# Tuning a nanobody against a Cystobacterineae serine/threonine protein kinase

The starting design is a 112-residue nanobody modelled against a serine/threonine protein kinase from Cystobacterineae, possibly just one domain of it.

Target sequence: MFVGESAWVVLDANQTSTSPVTLYEGNIESILEEDLGLLEAPARLYGRVWTSGPQAIIRYYSAQPMNGGDQVPICAVARLGLGQLRKRPESKPGTAIVDSPHAGVYIVNEFR

Starting design: EVQLVESGGGLVQAGGSLRLSCVASGIGANLDSMAWYRQPPGNERDWVATITRRGTYYADSVKGRFTVSRDNAKNTLYLQMNSLEPEDTATYYCWDLRRDIWGQGTLVTVSS

Predicted structure:
Amino acid sequence: MFVGESAWVVLDANQTSTSPVTLYEGNIESILEEDLGLLEAPARLYGRVWTSGPQAIIRYYSAQPMNGGDQVPICAVARLGLGQLRKRPESKPGTAIVDSPHAGVYIVNEFR
Amino acid sequence: EVQLVESGGGLVQAGGSLRLSCVASGIGANLDSMAWYRQPPGNERDWVATITRRGTYYADSVKGRFTVSRDNAKNTLYLQMNSLEPEDTATYYCWDLRRDIWGQGTLVTVSS
Repeated sequence: MFVGESAWVVLDANQTSTSPVTLYEGNIESILEEDLGLLEAPARLYGRVWTSGPQAIIRYYSAQPMNGGDQVPICAVARLGLGQLRKRPESKPGTAIVDSPHAGVYIVNEFR
Repeated sequence: EVQLVESGGGLVQAGGSLRLSCVASGIGANLDSMAWYRQPPGNERDWVATITRRGTYYADSVKGRFTVSRDNAKNTLYLQMNSLEPEDTATYYCWDLRRDIWGQGTLVTVSS
């Protein structure tokens, strides 16, 4: 997996057809819509959501390959066209209502 | 360098139709991971539709009325907008996920 590789994901495997989508603070499972390097769609990405700021922040730390192999470690972030997952103002504490059920996932190389 | 140019906007009465185009040009241009956004007057950009290699996806507010498609031979992304409503008035933008670039937009005005 190379830094700068990107793909579309469905943000929340449990809310695949709705717009807007409500994200909750804590664990999230996203689904690849496209291959992300060697990870073939529709592989699952495992991450966490943080909702305390003006944008939702999602970091992915592992993925389940489609071939049934072991989960692989990844370092990836979710982004949308303006560089952020903008929260709607009606988002309640601990939540982030975001416009699109899809986002870009981007491989990064830095520990944060 | 890839560039995106939207066209096809204009003035249309409610109930009417328009077809928007987004032409991608430059070395490495392709349409594998594209989206349409719109910015209503005085508001922020909102997601409208996404096209990936796996399928097409729509905001609830446009589902059934708008159709995204592409012509890879012409490097052109289309947005067919039917049954237009005054709430559809906005500047429409196409977005390339992999390059994180936008077109300059095309204005659609729907009169009542």

Numbering runs sequentially along each chain, not by an antibody scheme, and residues are the binder's unless assigned to the target.

The nanobody sits across several target strands, with A35, T50, T52, W95 and L97 gathered around the target's W8. From the three CDR loops, S33, R54, Y57 and R98 reach the acidic target pair E33 and E34. Framework residues 44 to 47 meet the target loops carrying R86 and D99 to P101.

All structures and changes in binding here come from a computer model that rates predicted interfaces, not from measurement. Each mutant is made from, and compared with, the working design, meaning the best so far.

## Y57L

Problem: What follows when leucine replaces this CDR2 tyrosine?

Solution: Y57L is predicted to impair binding and is dropped. Y57 hydrogen-bonds to the target's E33 and rests against its H102. Leucine has neither hydroxyl nor ring, which may explain the loss, but the mutant cannot be placed reliably, so its contacts are unknown.

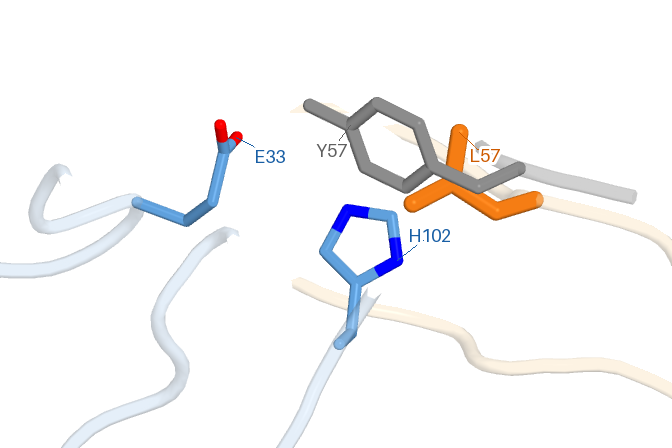
Y57L beside target E33 and H102, with the old side chain gray, the new one orange and target residues blue. These views use one predicted model apiece and draw its polar contacts as dashes; the text goes by what most predictions agree on, which may be fewer bonds.

## R98H

Problem: How does histidine compare with arginine at this CDR3 position?

Solution: The modelled interaction gets much stronger, and R98H enters the working design. Arginine forms a salt bridge with target E34 and a hydrogen bond to the backbone of target S6. Histidine keeps that backbone bond, nestles against S6 with further hydrogen bonding, and hydrogen-bonds to E34. A compact polar fit seems to matter more here than a full positive charge.

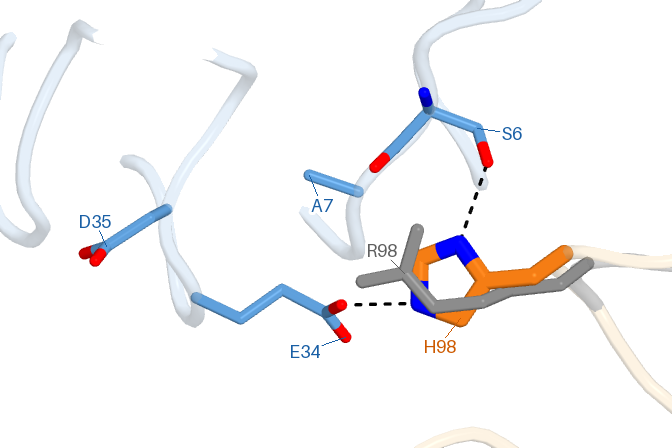
R98H with target S6, A7, E34 and D35.

## D32F

Problem: What does exchanging a CDR1 aspartate for phenylalanine do?

Solution: D32F is predicted to be neutral, so D32 stays. The aspartate only grazes target W8 and E34. The mutant hydrogen-bonds to W8 through its backbone, while the new ring apparently finds nothing to engage.

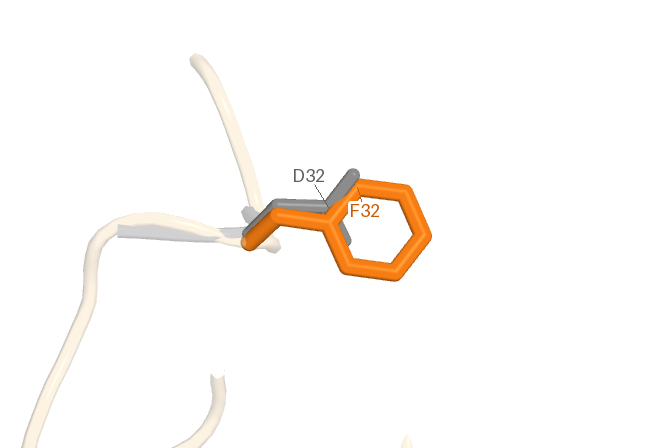
D32F, with no target residue near enough to draw.

## I51L/R54K

Problem: How do these two conservative CDR2 substitutions fare together?

Solution: The pair is inferior by the score and is set aside. Position 51 loses its backbone hydrogen bond to target W8. K54 still lies against target E33 but lacks arginine's salt bridge, despite having the same charge. Either loss could be responsible.

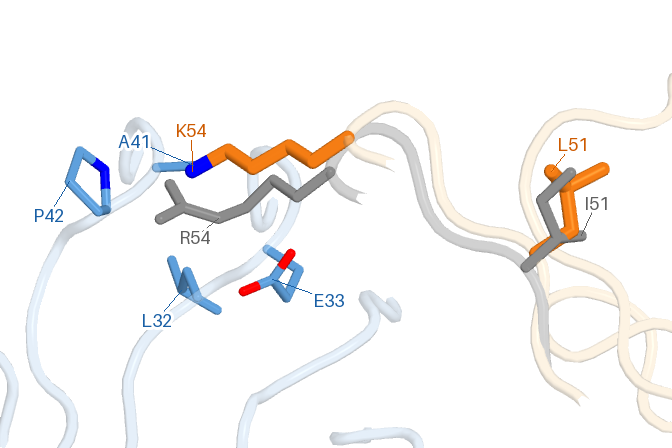
I51L/R54K with target L32, E33, A41 and P42.

## I51V

Problem: Does shortening this CDR2 isoleucine to valine matter?

Solution: The modelled interaction is essentially unchanged, and the working design keeps I51. Valine, also beta-branched, preserves the backbone bond to target W8. Elsewhere, T50 gains contact with target H102 while A35 loses touch with target W8, changes that may cancel.

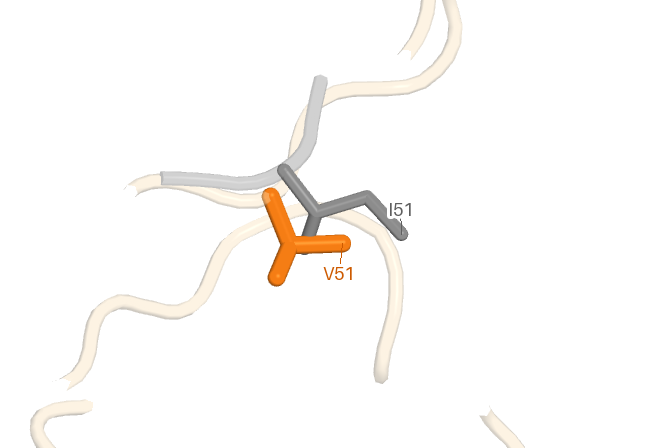
I51V, with no target residue within drawing range.

## S33T/Y58I

Problem: What results from threonine in CDR1 combined with isoleucine in CDR2?

Solution: This mutant is less likely to bind, by the model, and is not kept. T33 retains serine's hydrogen bond to target E34 and presses against that residue, while I58 loses tyrosine's faint contact with target S19. The binder also shifts, drawing W47 away from target D99 and P101. Neither substitution can be blamed alone.

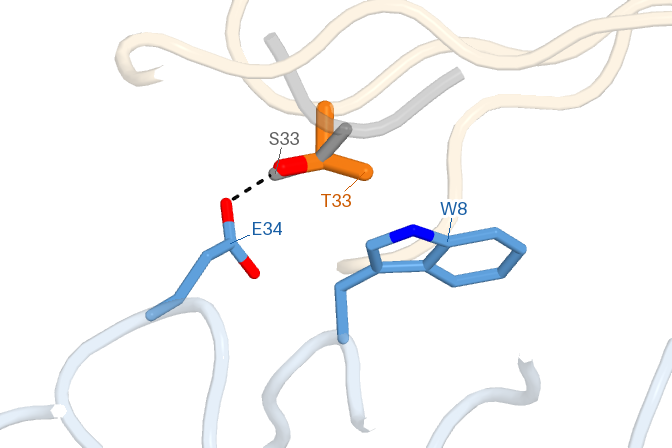
S33T with target W8 and E34.

## S33A

Problem: What happens when the same CDR1 serine becomes alanine?

Solution: S33A is predicted to be deleterious, so serine remains. Alanine merely brushes target W8 and E34, and without a hydroxyl it cannot make the hydrogen bond to E34. That bond is the likely cost.

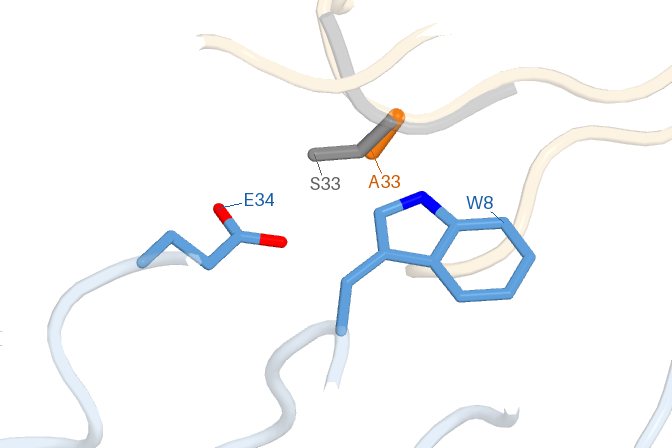
S33A beside target W8 and E34.

## S33N

Problem: How does asparagine, a larger polar residue, do in serine's place?

Solution: The modelled interaction gets much weaker, and the mutant is discarded. N33 still hydrogen-bonds to target E34 and adds contact with target W8, but L97 comes away from target S6. The hydrogen bond is evidently not sufficient, and the bulkier amide may crowd the site.

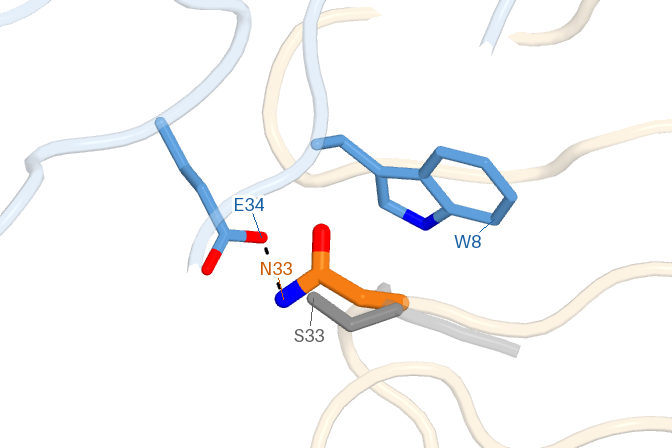
S33N near target W8 and E34.

## D32L

Problem: What is the effect of leucine in place of the CDR1 aspartate?

Solution: D32L is inferior by the score and is left behind. Like aspartate, leucine hardly reaches the target, only skimming its E34. R54 loses its salt bridge to target E33, but the local contacts do not explain why leucine fares worse than phenylalanine.

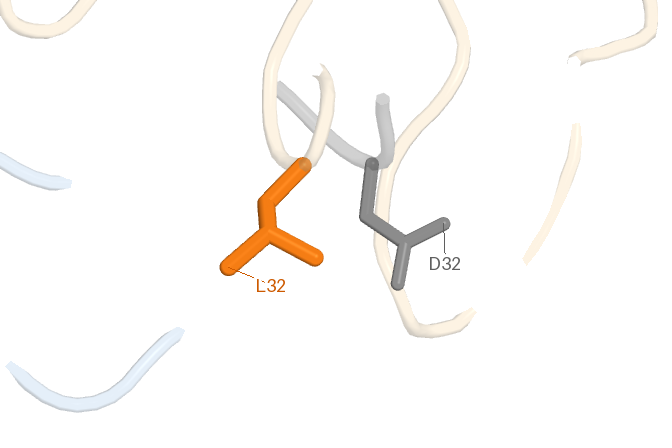
D32L, with no target residue close enough to show.

## W95Y

Problem: How does tyrosine compare with tryptophan at the base of CDR3?

Solution: W95Y is predicted to improve binding and joins R98H in the working design. Tyrosine keeps tryptophan's contacts with target W8, L80 and G81, and adds hydrogen bonds to the target's Y106 and G81 backbone. Framework Y37 also engages target L80 and S100. These gains appear to outweigh losses elsewhere, including the R54 salt bridge to target E33.

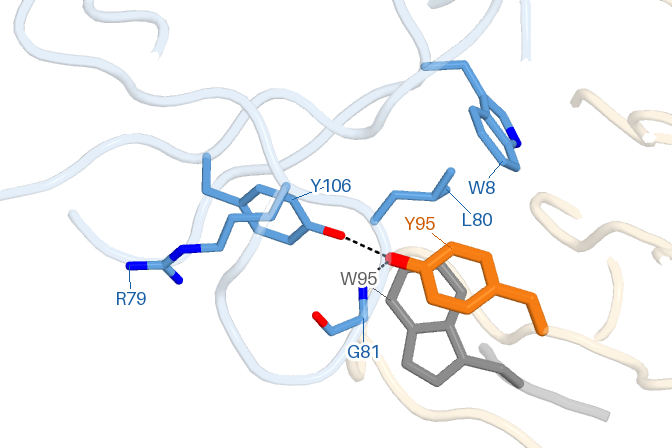
W95Y among target W8, R79, L80, G81 and Y106.

## Y95S

Problem: What happens if position 95 carries a hydroxyl on serine instead?

Solution: Y95S is predicted to be strongly deleterious, so Y95 stays. Serine holds none of tyrosine's contacts, and I51 and T52 lose interactions with target W8. The ring probably both fills space and carries the hydroxyl out to its partners.

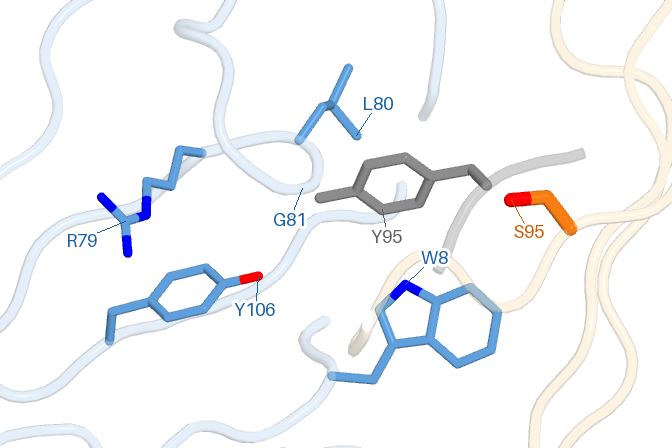
Y95S among target W8, R79, L80, G81 and Y106.

## T50S/L97F

Problem: What comes of a smaller residue in CDR2 and a larger one in CDR3?

Solution: By the model, this mutant is far less likely to bind, and it is dropped. T50 fits against target W8 and H102 and hydrogen-bonds to the latter, whereas serine scarcely reaches either. F97 reproduces leucine's contacts with target S6, A7, W8, G104 and Y106. The contacts cast suspicion on T50S, but strain from the larger ring cannot be excluded.

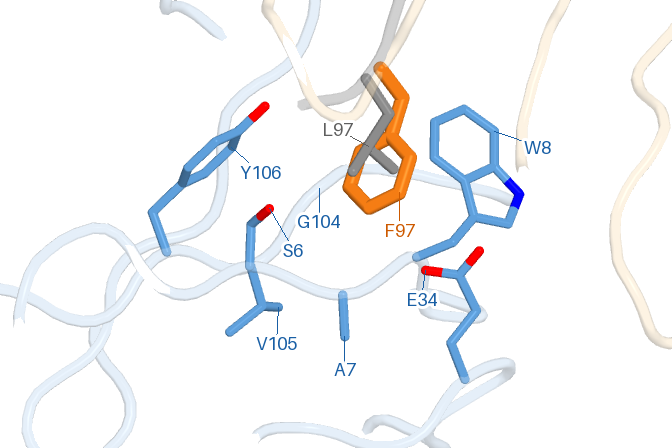
L97F with target S6, A7, W8, E34 and G104 to Y106.

## Y95D/D100Y

Problem: What if a tyrosine and an aspartate in CDR3 trade places?

Solution: The swap is predicted to impair binding severely and is rejected. D95 has only glancing contact with target W8 and G81, and puts a charge where a ring sat. D100 lies against target R79, G81 and Y106 and hydrogen-bonds to the target backbone at G81 and G83; Y100 instead bonds to the backbone of target G4. The whole binder shifts, and the two effects cannot be separated.

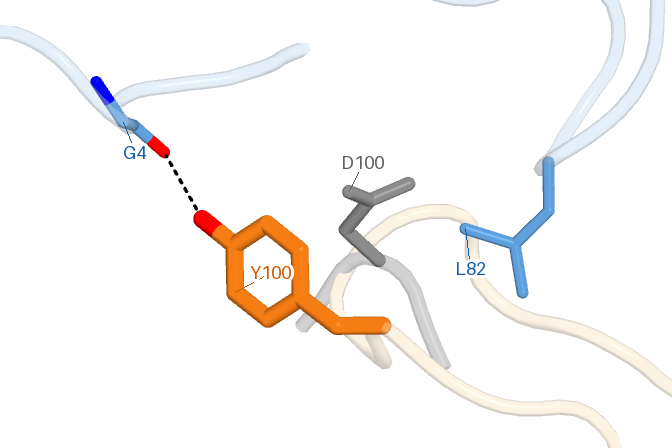
D100Y with target G4 and L82, the old binder laid onto the new pose.

## S33G

Problem: How does glycine perform at CDR1 position 33?

Solution: S33G is far inferior by the score, and S33 is retained. Glycine makes a backbone hydrogen bond to target W8 but gives up serine's bond to target E34. T52 and R53 also lose interactions with E34, and I51 loses its bond to W8. Added flexibility in CDR1 may unsettle the neighboring CDR2.

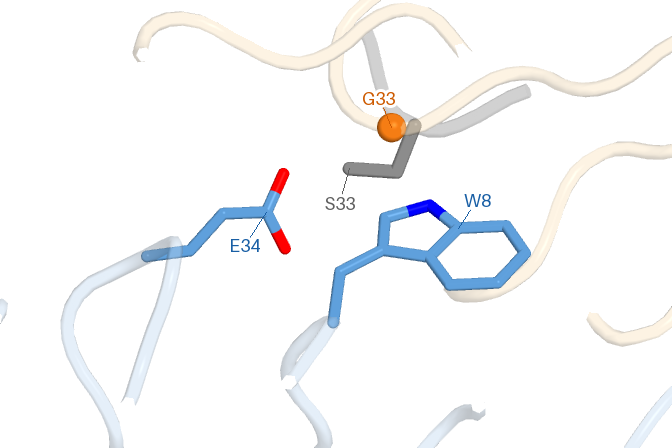
S33G alongside target W8 and E34.

## I51V/T52S

Problem: What happens when adjacent CDR2 residues each shed a carbon?

Solution: The modelled interaction gets stronger, and both substitutions enter the working design. V51 keeps the backbone bond to target W8. S52 gives up threonine's contact with W8, stays against target E33 and E34, and gains a hydrogen bond to E33. Since I51V alone is neutral, T52S is the likelier contributor, though that comparison predates W95Y and the two may cooperate.

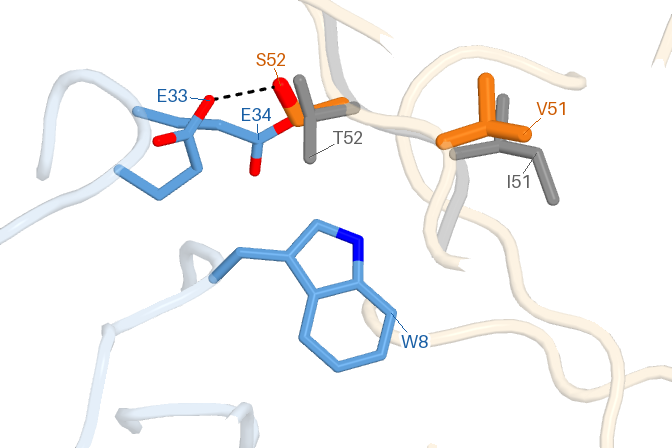
I51V/T52S with target W8, E33 and E34.

## T50S/G55Q

Problem: How does serine at 50 fare when paired with glutamine in the CDR2 turn?

Solution: The pair is predicted to be highly deleterious and is not adopted. S50 again loses threonine's hold on target W8 and H102. Q55 makes no lasting contact where glycine grazed target E33, and S52 loses its bond to that glutamate. Two large losses now share T50S, which suggests that threonine's methyl matters, although neither mutant isolates it.

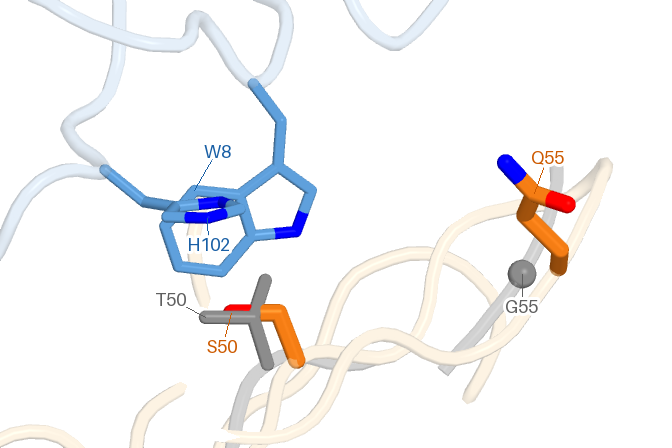
T50S/G55Q with target W8 and H102.

## D100G

Problem: What does glycine do in place of this CDR3 aspartate?

Solution: D100G is predicted to impair binding, so D100 stays. Glycine only skims target G81, L82 and Y106. Aspartate's close fit and its hydrogen bonds to the target backbone at G81 and G83 are gone, which plausibly accounts for the decline.

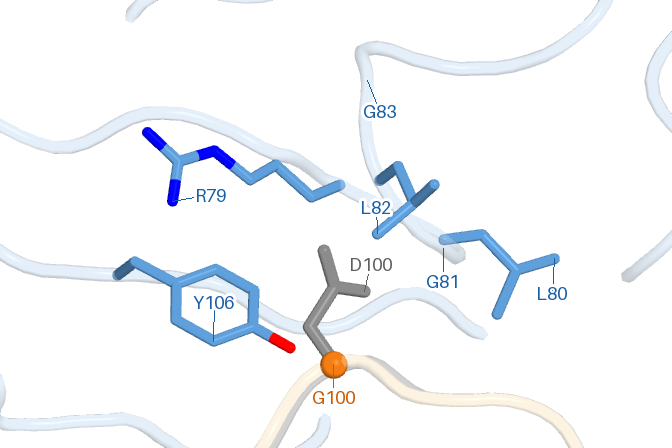
D100G with target R79 to G83 and Y106.

## The final design: I51V/T52S/W95Y/R98H

The best design overall is far superior to the start by the score, and its interface is predicted with confidence.

Final sequence: EVQLVESGGGLVQAGGSLRLSCVASGIGANLDSMAWYRQPPGNERDWVATVSRRGTYYADSVKGRFTVSRDNAKNTLYLQMNSLEPEDTATYYCYDLHRDIWGQGTLVTVSS

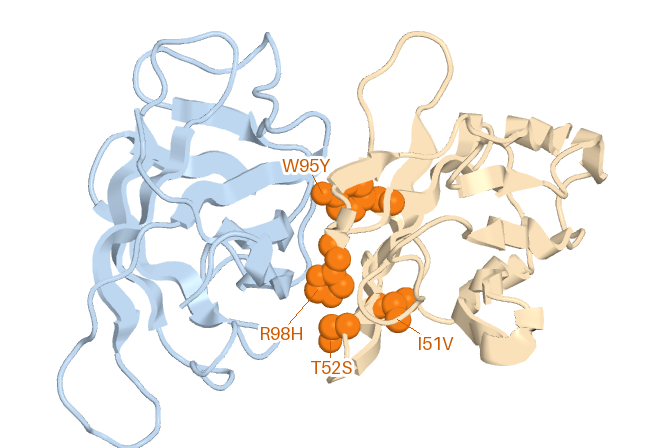
The whole final complex, with the target pale blue, the binder pale orange and side chains that differ from the start as orange spheres.

## What this target wants from a binder

The predictions favor a snug cover over the target's W8 and nearby strands, supplied by A35, T50, Y95 and L97. Position 95 does best with an aromatic ring bearing a hydroxyl, and position 50 probably needs threonine. Alongside, aspartate at 100 engages the target backbone, while framework Y37, W47 and W102 extend the contact surface.

Around the target's E33 and E34, the predictions favor well-placed hydrogen bonds: serine at 33, serine at 52 alongside V51, tyrosine at 57, and histidine rather than arginine at 98, where the final contact is with target S6.

They disfavor shrinking or enlarging S33, removing the ring at 95 or 57, stripping the side chain from 100, leucine at 32, and the I51L/R54K pair. Even substitutions that look conservative can weaken predicted binding when they disturb a neighbor's fit.